# An antibody Fv against a PemK/MazF family toxin

This site posed a problem of mixed chemistry. A glutamate and a lysine sat side by side on a short helix, near hydrophobic strand residues and a polar loop. A binder had to cover the greasy surface while giving partners to any charges and backbone groups it took out of water.

The target was a type II toxin-antitoxin system toxin of the PemK/MazF family, from a Campylobacteraceae bacterium: MKRIEQGDIYLVNFGRKYNSEIGKIRPAVIVQHDMLNRTLPHVRYKGVLVVPLTTDDVITEYKITVSKRENLHKDSFIIANWICTIDYTHILFEKGRLTKLRAQEIEELKKRICALM

The starting Fv was: VH: DVQLQESGPSLVKPSQTLSLTCSVTGDSITNNGGSWIRKFPGNRLEYMGFVPNETVIIYNPSLKSRISITRDTSKNQYYLDLNSVTTEDTATYYCANRPERYWGQGTLVTVSA VL: DIVLTQSPATLSVTPGNSVSLSCRASQSVYNLLHWYQQKSHESPRLLIKYASTLESGIPSRFSGSGSGTDFTLSINSVETEDFGMYFCQQTHTTVHTFGGGTKLEIK

Computed backbone of the complex, before any changes:
């Protein structure tokens, strides 16, 4: 079972994903703590907390800019309150890890998420 | 029933740009990614790249300076442009999606003077 | 780049016998290793995904095993329609790579 880490950015199928169904594929960042990521092989329900990336420059104080980089063709944004849970099997591991947030970006994202509560 | 069909020229001269189209029927490409793969003489396969949406584009680094993969969701098509071709780019070119479950029939492109 | 080495390059078999095809990765690809069949004048066909998951519509005589760096495709009781090329592919990295292939031919 491939390990995921906080700050990893993968392609995720946001929708029912089967060879007979059309899903929506978007880049998303893994936001949950690595302790939770390490337990995934041992739990029945493999939910993963993520935030999708968007190129839509939404005006909000909960926005983090992710500058374009390898595999991200355009500047992207993480809108902290768009956080959601997806099933581990919806991560498109067969397309590889696109990139990973820098440590400063991860810390800023955590602050924005905490500020929602 | 998903079907993919490659189209484009079968002969391209060295230094020119190879341009191919992948037409998809039976599925909308709006929510799916498309891949381009080529098979050289001698049965060697090479993954060229993948375009899932407007944000993410994955290119094989060996082709990065010469390759462009795009799509037009209104026409339900993927496109491949490969610049500055040489005879070493002679291959059968395939498009595939979902991700590599459905393949086109392939189109042989010969690069020669 | 992750290099996939397939062996043997050619495998001759009498229909009805079983065979195993090897794929070895230059570094761990976890279970992100897939197997394709390609017959003459046809497009590649996905057989096995994630090392051991049989793709829908593929006969149960095909199976895959392994993880990390060593992978095997097994064909139990080879049938005449099984002759052709077999390729492994890793998708652990964004730069996918294929093995050089094994040709399965009639003995």

The structures here were all modeled, and every effect on binding is a prediction drawn from them, with nothing measured. H: and L: mark the binder's heavy and light chains, each numbered sequentially, and residues without a prefix belong to the target. Each variant was compared with its parent, the best design up to that point.

## CDR-H2 on the strands and the light chain by the helix

The first variant combined N to D at position H:53 with T to V at position L:91. H:N53 had hydrogen-bonded to the backbone of I25, and L:T91 had rested against E94. The predicted effect on binding was unfavorable. The complex could not be placed reliably, so there were no new contacts to read. Either the added charge or the loss of a hydroxyl near E94 could have been responsible.

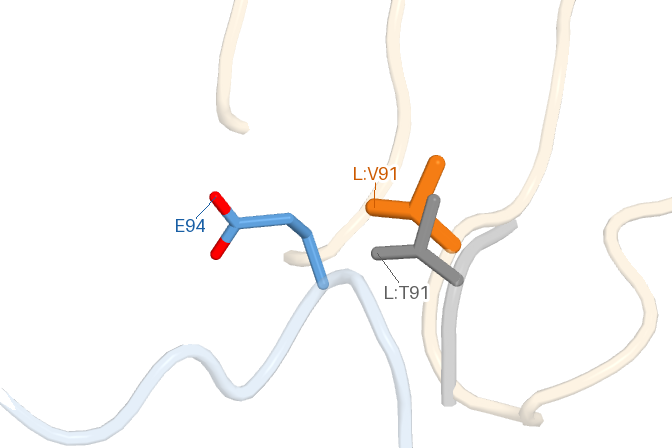
T to V at position L:91 beside E94, with the old side chain in gray, the new one in orange and the target's residues in blue. In every panel, a dashed line is a polar contact in that particular model; the text follows the consensus of the predictions, so the two can differ.

Next came P to G at position H:52, where the proline had lain on L11, and N to R at position H:53, the partner of the I25 backbone. The model suggested lower affinity than before. The pose was uncertain, but glycine may have loosened the loop and given up nonpolar contact, and arginine would have brought a positive charge near R26.

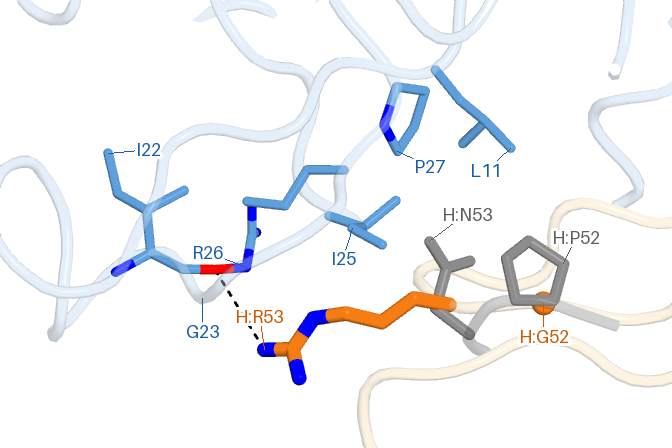
P to G at position H:52 and N to R at position H:53, with L11, I25, R26 and neighboring target residues.

The light chain then took L to W at position L:32 and S to G at position L:56. L:L32 had packed against K2 and F93, while L:S56 had no lasting contact. For this pair, predicted binding got worse, and no dependable arrangement emerged. An indole might have been too bulky beside F93, though the glycine could not be excused.

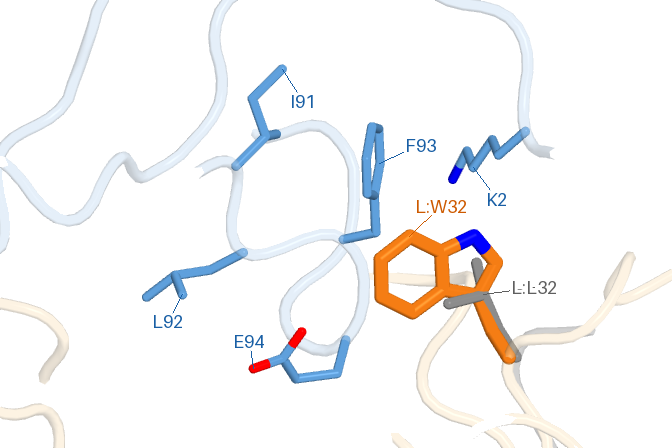
L to W at position L:32 near K2 and F93, with the variant laid onto the parent's pose.

F to V at position H:50 was tried alone. This CDR-H2 phenylalanine had touched both L11 and K95, spanning strand and helix. Computed binding was weakened relative to the parent. Without a trustworthy pose I could only infer the cause, but valine was probably too short to cover the leucine and the lysine's aliphatic stem.

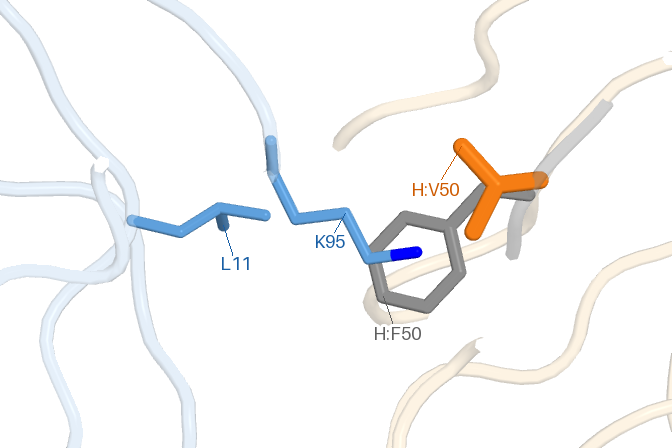
F to V at position H:50 with L11 and K95, the variant superimposed on the parent's pose.

## The N71 to K74 loop and the CDR-L3 edge

Another variant carried T to V at position H:55 and T to D at position L:93. H:T55 had contacted the target's T55 and made a main-chain hydrogen bond with H73, whereas L:T93 had only grazed G96. When these were introduced, the complex was predicted to be weaker. Its geometry was unresolved, and the modest starting contacts did not say which mutation mattered.

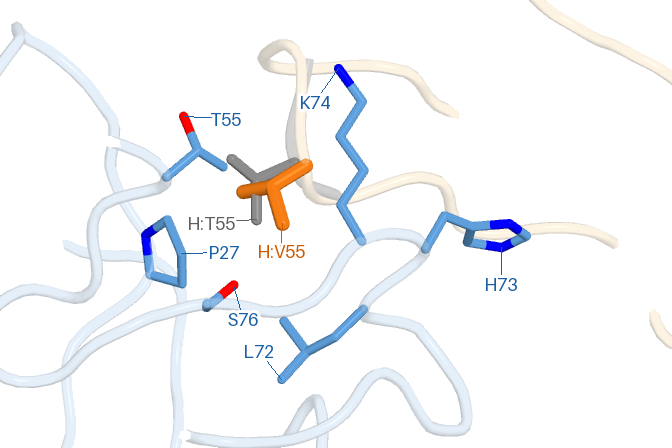
T to V at position H:55, among P27, T55, H73 and K74.

D to N at position H:27, which had no regular contact, was paired with I to L at position H:58, which had leaned on L98. The computed effect was unfavorable, with no well-defined pose. Moving the side chain's branch point might have spoiled the fit on L98, but a charge was removed from CDR-H1 at the same time.

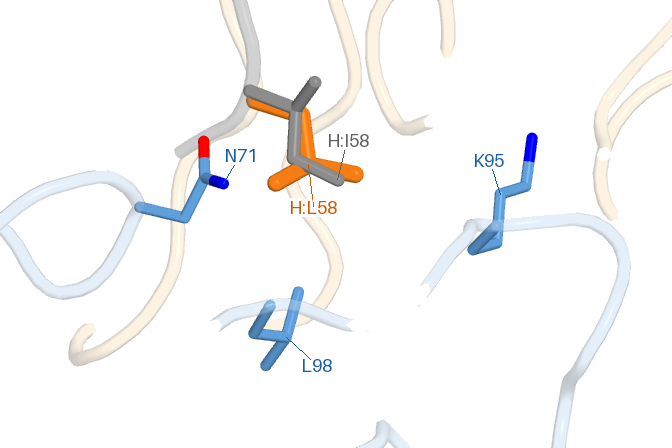
I to L at position H:58, with N71, K95 and L98.

In CDR-L3, H to G at position L:92 came with H to N at position L:96. L:H92 had hydrogen-bonded to K2 through both main chain and side chain, and L:H96 had bonded to the E94 backbone while touching K95. The model put affinity below the parent's. It gave no credible placement, so the loss of the histidines' polar contacts was only a plausible explanation.

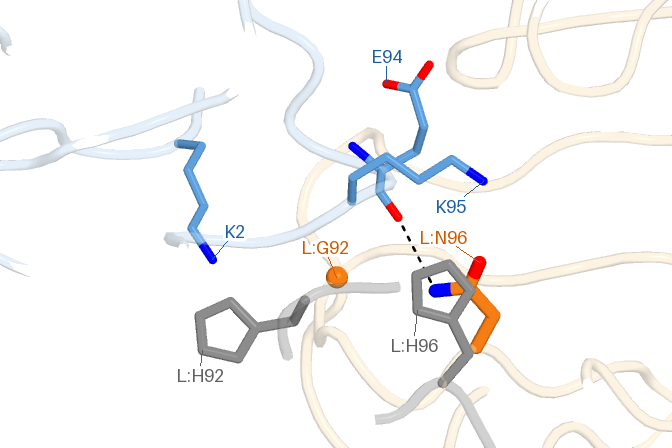
H to G at position L:92 and H to N at position L:96, near K2, E94 and K95.

T to V at position H:55 returned, now with R to V at position H:101. The threonine had lain against T55 and paired with the H73 backbone, and the CDR-H3 arginine had made no consistent contact. Here predicted binding got better, and the variant became the parent.

H:V55 kept both of the threonine's contacts and added P27 and K74, while H:V101 stayed clear of the target. Elsewhere, H:I58 reached N71, and L:Y30 and L:H92 packed against K2. A methyl in place of a hydroxyl may have suited the proline ring, and removing an arginine may have helped near a lysine-rich surface. Neither mutation was isolated, but valine was evidently acceptable at H:55, which cast suspicion on the earlier aspartate at L:93.

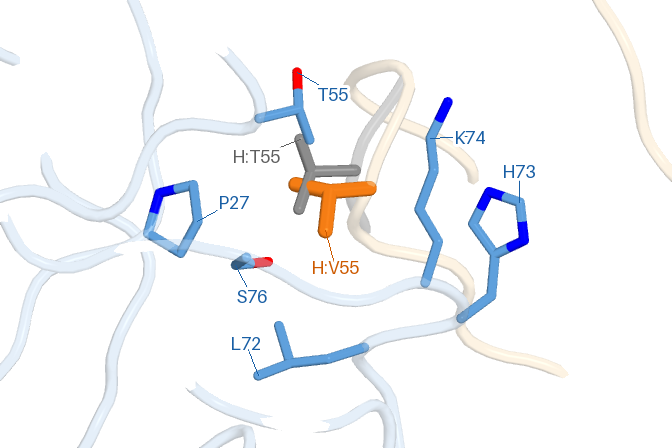
T to V at position H:55, shown with P27, T55 and the L72 to K74 stretch.

## The hydrophobic patch and the E94 and K95 pair

On this parent, N to Y at position H:32 was combined with V to P at position H:56. H:N32 had merely brushed I22 and I25, while H:V56 had nestled against L11, P27 and L98. Predicted binding was greatly weakened, and the pose became unreliable. Proline could have distorted the segment running along H73, or tyrosine could have crowded the isoleucines.

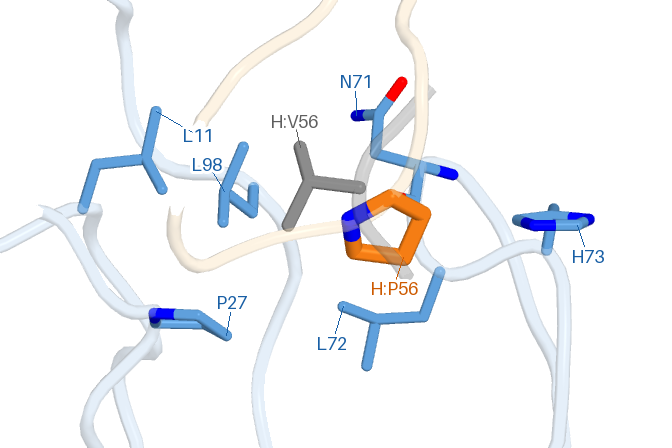
V to P at position H:56 with L11, P27, L98 and the N71 to H73 loop, the variant laid onto the parent's pose.

The following variant made E to Q at position H:100 and Y to K at position L:50. H:E100 had formed a salt bridge with K95, and L:Y50 had hydrogen-bonded to E94. With both introduced, the modeled complex was far weaker and had no settled geometry. Neutralizing the partner of K95 seemed a likely cost, and any attraction between the new lysine and E94 did not rescue the pair.

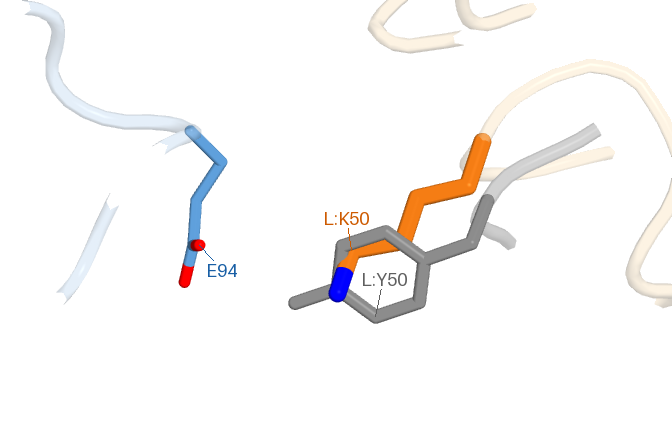
Y to K at position L:50, next to E94.

T to V at position L:91, the residue lying against E94, was then tested alone. Its predicted effect was strongly unfavorable, with no convincing pose. Since valine nearly matches threonine in shape, the hydroxyl probably mattered, either near the carboxylate or within the Fv, although no hydrogen bond to the target had been seen. This mutation might also have accounted for the first variant's result.

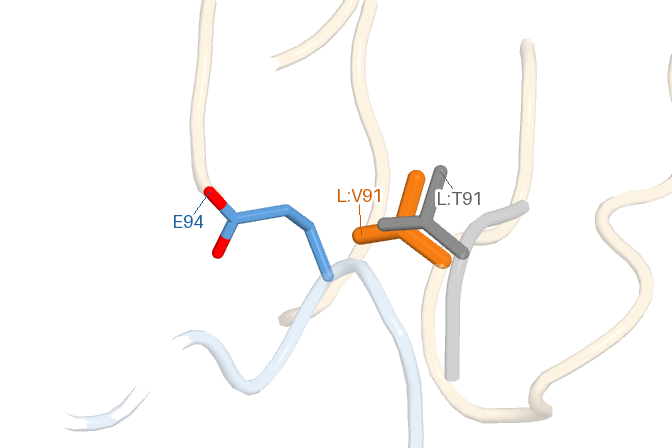
T to V at position L:91, with E94.

I to E at position H:57 accompanied H to N at position L:96. H:I57 had packed against H73 and made a main-chain bond with N71, and L:H96 had engaged the E94 backbone and K95. The model suggested much lower affinity and could not position the binder with confidence. Both variants containing L:N96 had now fared poorly, but each had a second mutation, and glutamate may itself have made a poor cover for H73.

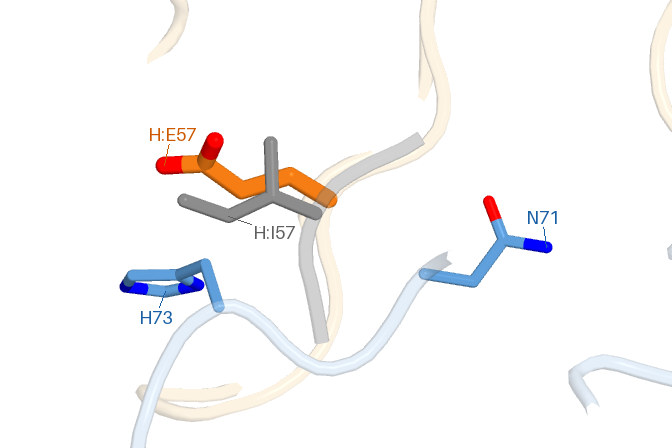
I to E at position H:57, beside N71 and H73.

## The I25 strand and its neighbors

N to D at position H:53 reappeared alongside R to L at position H:98. In this parent H:N53 only skimmed L11, I25, R26 and P27, and H:R98 touched I22. For this combination, predicted binding improved, and both mutations were carried forward.

H:D53 formed a salt bridge with R26, H:L98 settled against I25, L92 and K95, and H:V55 picked up L72. A carboxylate was a natural partner for R26, consistent with the poor showing of the variant that put arginine there. Leucine plausibly suited the nonpolar surface while removing a positive charge near K95. The credit could not be divided between them.

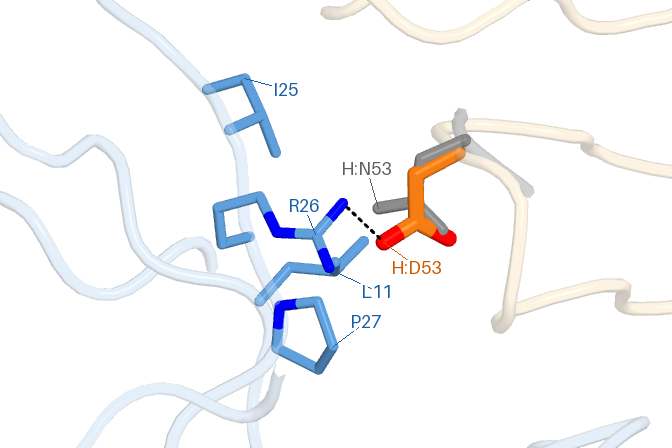
N to D at position H:53, with L11, I25, R26 and P27.

F to L at position H:50 was then joined to T to P at position L:91. The phenylalanine had spanned L11 and K95, and the threonine had abutted E94. Computed binding was much weakened relative to the parent, and the docking was indeterminate. Both positions had been sensitive when changed alone, so the loss of either the ring or the hydroxyl could have contributed, as could proline's constraint on CDR-L3.

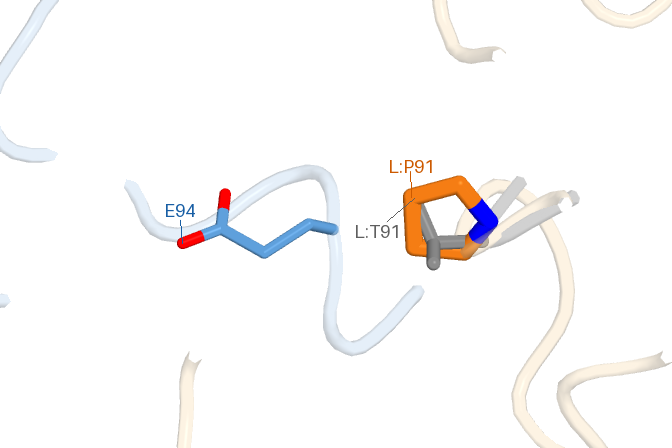
T to P at position L:91 near E94, with the variant overlaid on the parent's pose.

P to F at position H:52 changed only the proline that had rested on L11. When it was introduced, the complex was predicted to be far tighter, and the mutation was kept.

H:F52 packed against I25. Farther along CDR-H2, H:I57 gained a backbone hydrogen bond to H73 and H:Y59 came against that same residue. L:Y30 reached M1, while L:T94 lost its contact with L98 and L:H96 its contact with K95. I inferred that the ring supplied useful hydrophobic surface as the loop reseated. Freedom from proline alone seemed a less likely explanation, given the earlier glycine variant, although that had also carried an arginine.

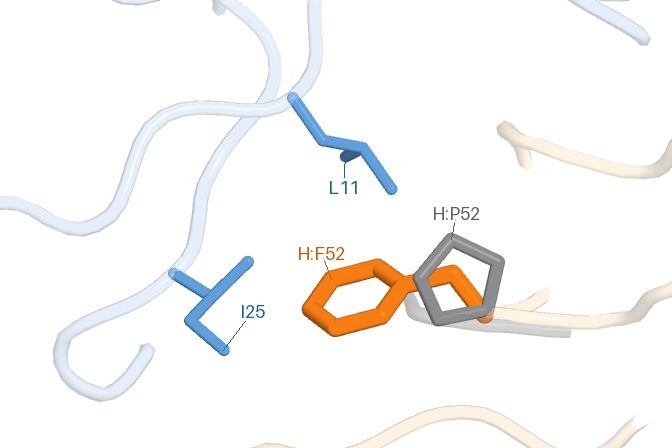
P to F at position H:52, with L11 and I25.

## The resulting interface

That variant was the best overall, with a confidently modeled interface and far better predicted binding than the start. It carried H:F52, H:D53, H:V55, H:L98 and H:V101.

Its sequence was: VH: DVQLQESGPSLVKPSQTLSLTCSVTGDSITNNGGSWIRKFPGNRLEYMGFVFDEVVIIYNPSLKSRISITRDTSKNQYYLDLNSVTTEDTATYYCANLPEVYWGQGTLVTVSA VL: DIVLTQSPATLSVTPGNSVSLSCRASQSVYNLLHWYQQKSHESPRLLIKYASTLESGIPSRFSGSGSGTDFTLSINSVETEDFGMYFCQQTHTTVHTFGGGTKLEIK

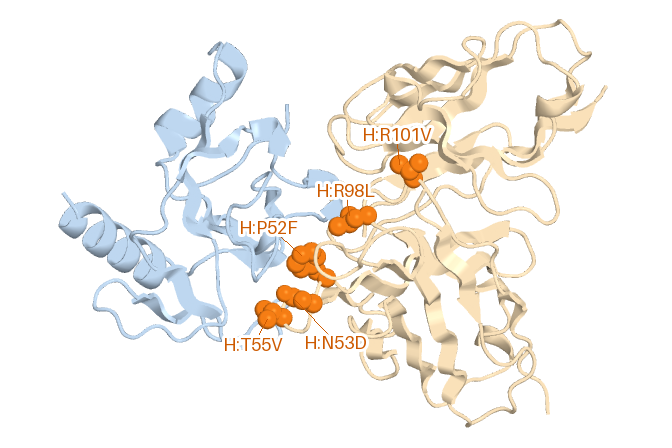
The whole final complex, with the target in pale blue, the binder in pale orange and the side chains that differ from the start as orange spheres.

The predictions favored a hydrophobic CDR-H2, with aromatic rings at H:50 over L11 and K95 and at H:52 on I25. Branched aliphatic residues at H:55 to H:58 covered P27, L98 and the N71 to K74 loop, with main-chain bonds to N71 and H73. Around the helix they favored polar partners: H:E100 and H:S35 for K95, L:H96 for the E94 backbone and a threonine at L:91, with L:H92 holding K2 nearby. H:L98 added nonpolar cover for K95. Aspartate at H:53 belonged to a favorable pair, though its salt bridge was not evident in the final model.

The clearest things to avoid were shrinking H:50 to valine and replacing the hydroxyl at L:91 with a methyl. On evidence from paired mutations only, the predictions also disfavored proline at H:56 or L:91, stripping the CDR-L3 histidines, and making the binder more positive against this basic surface.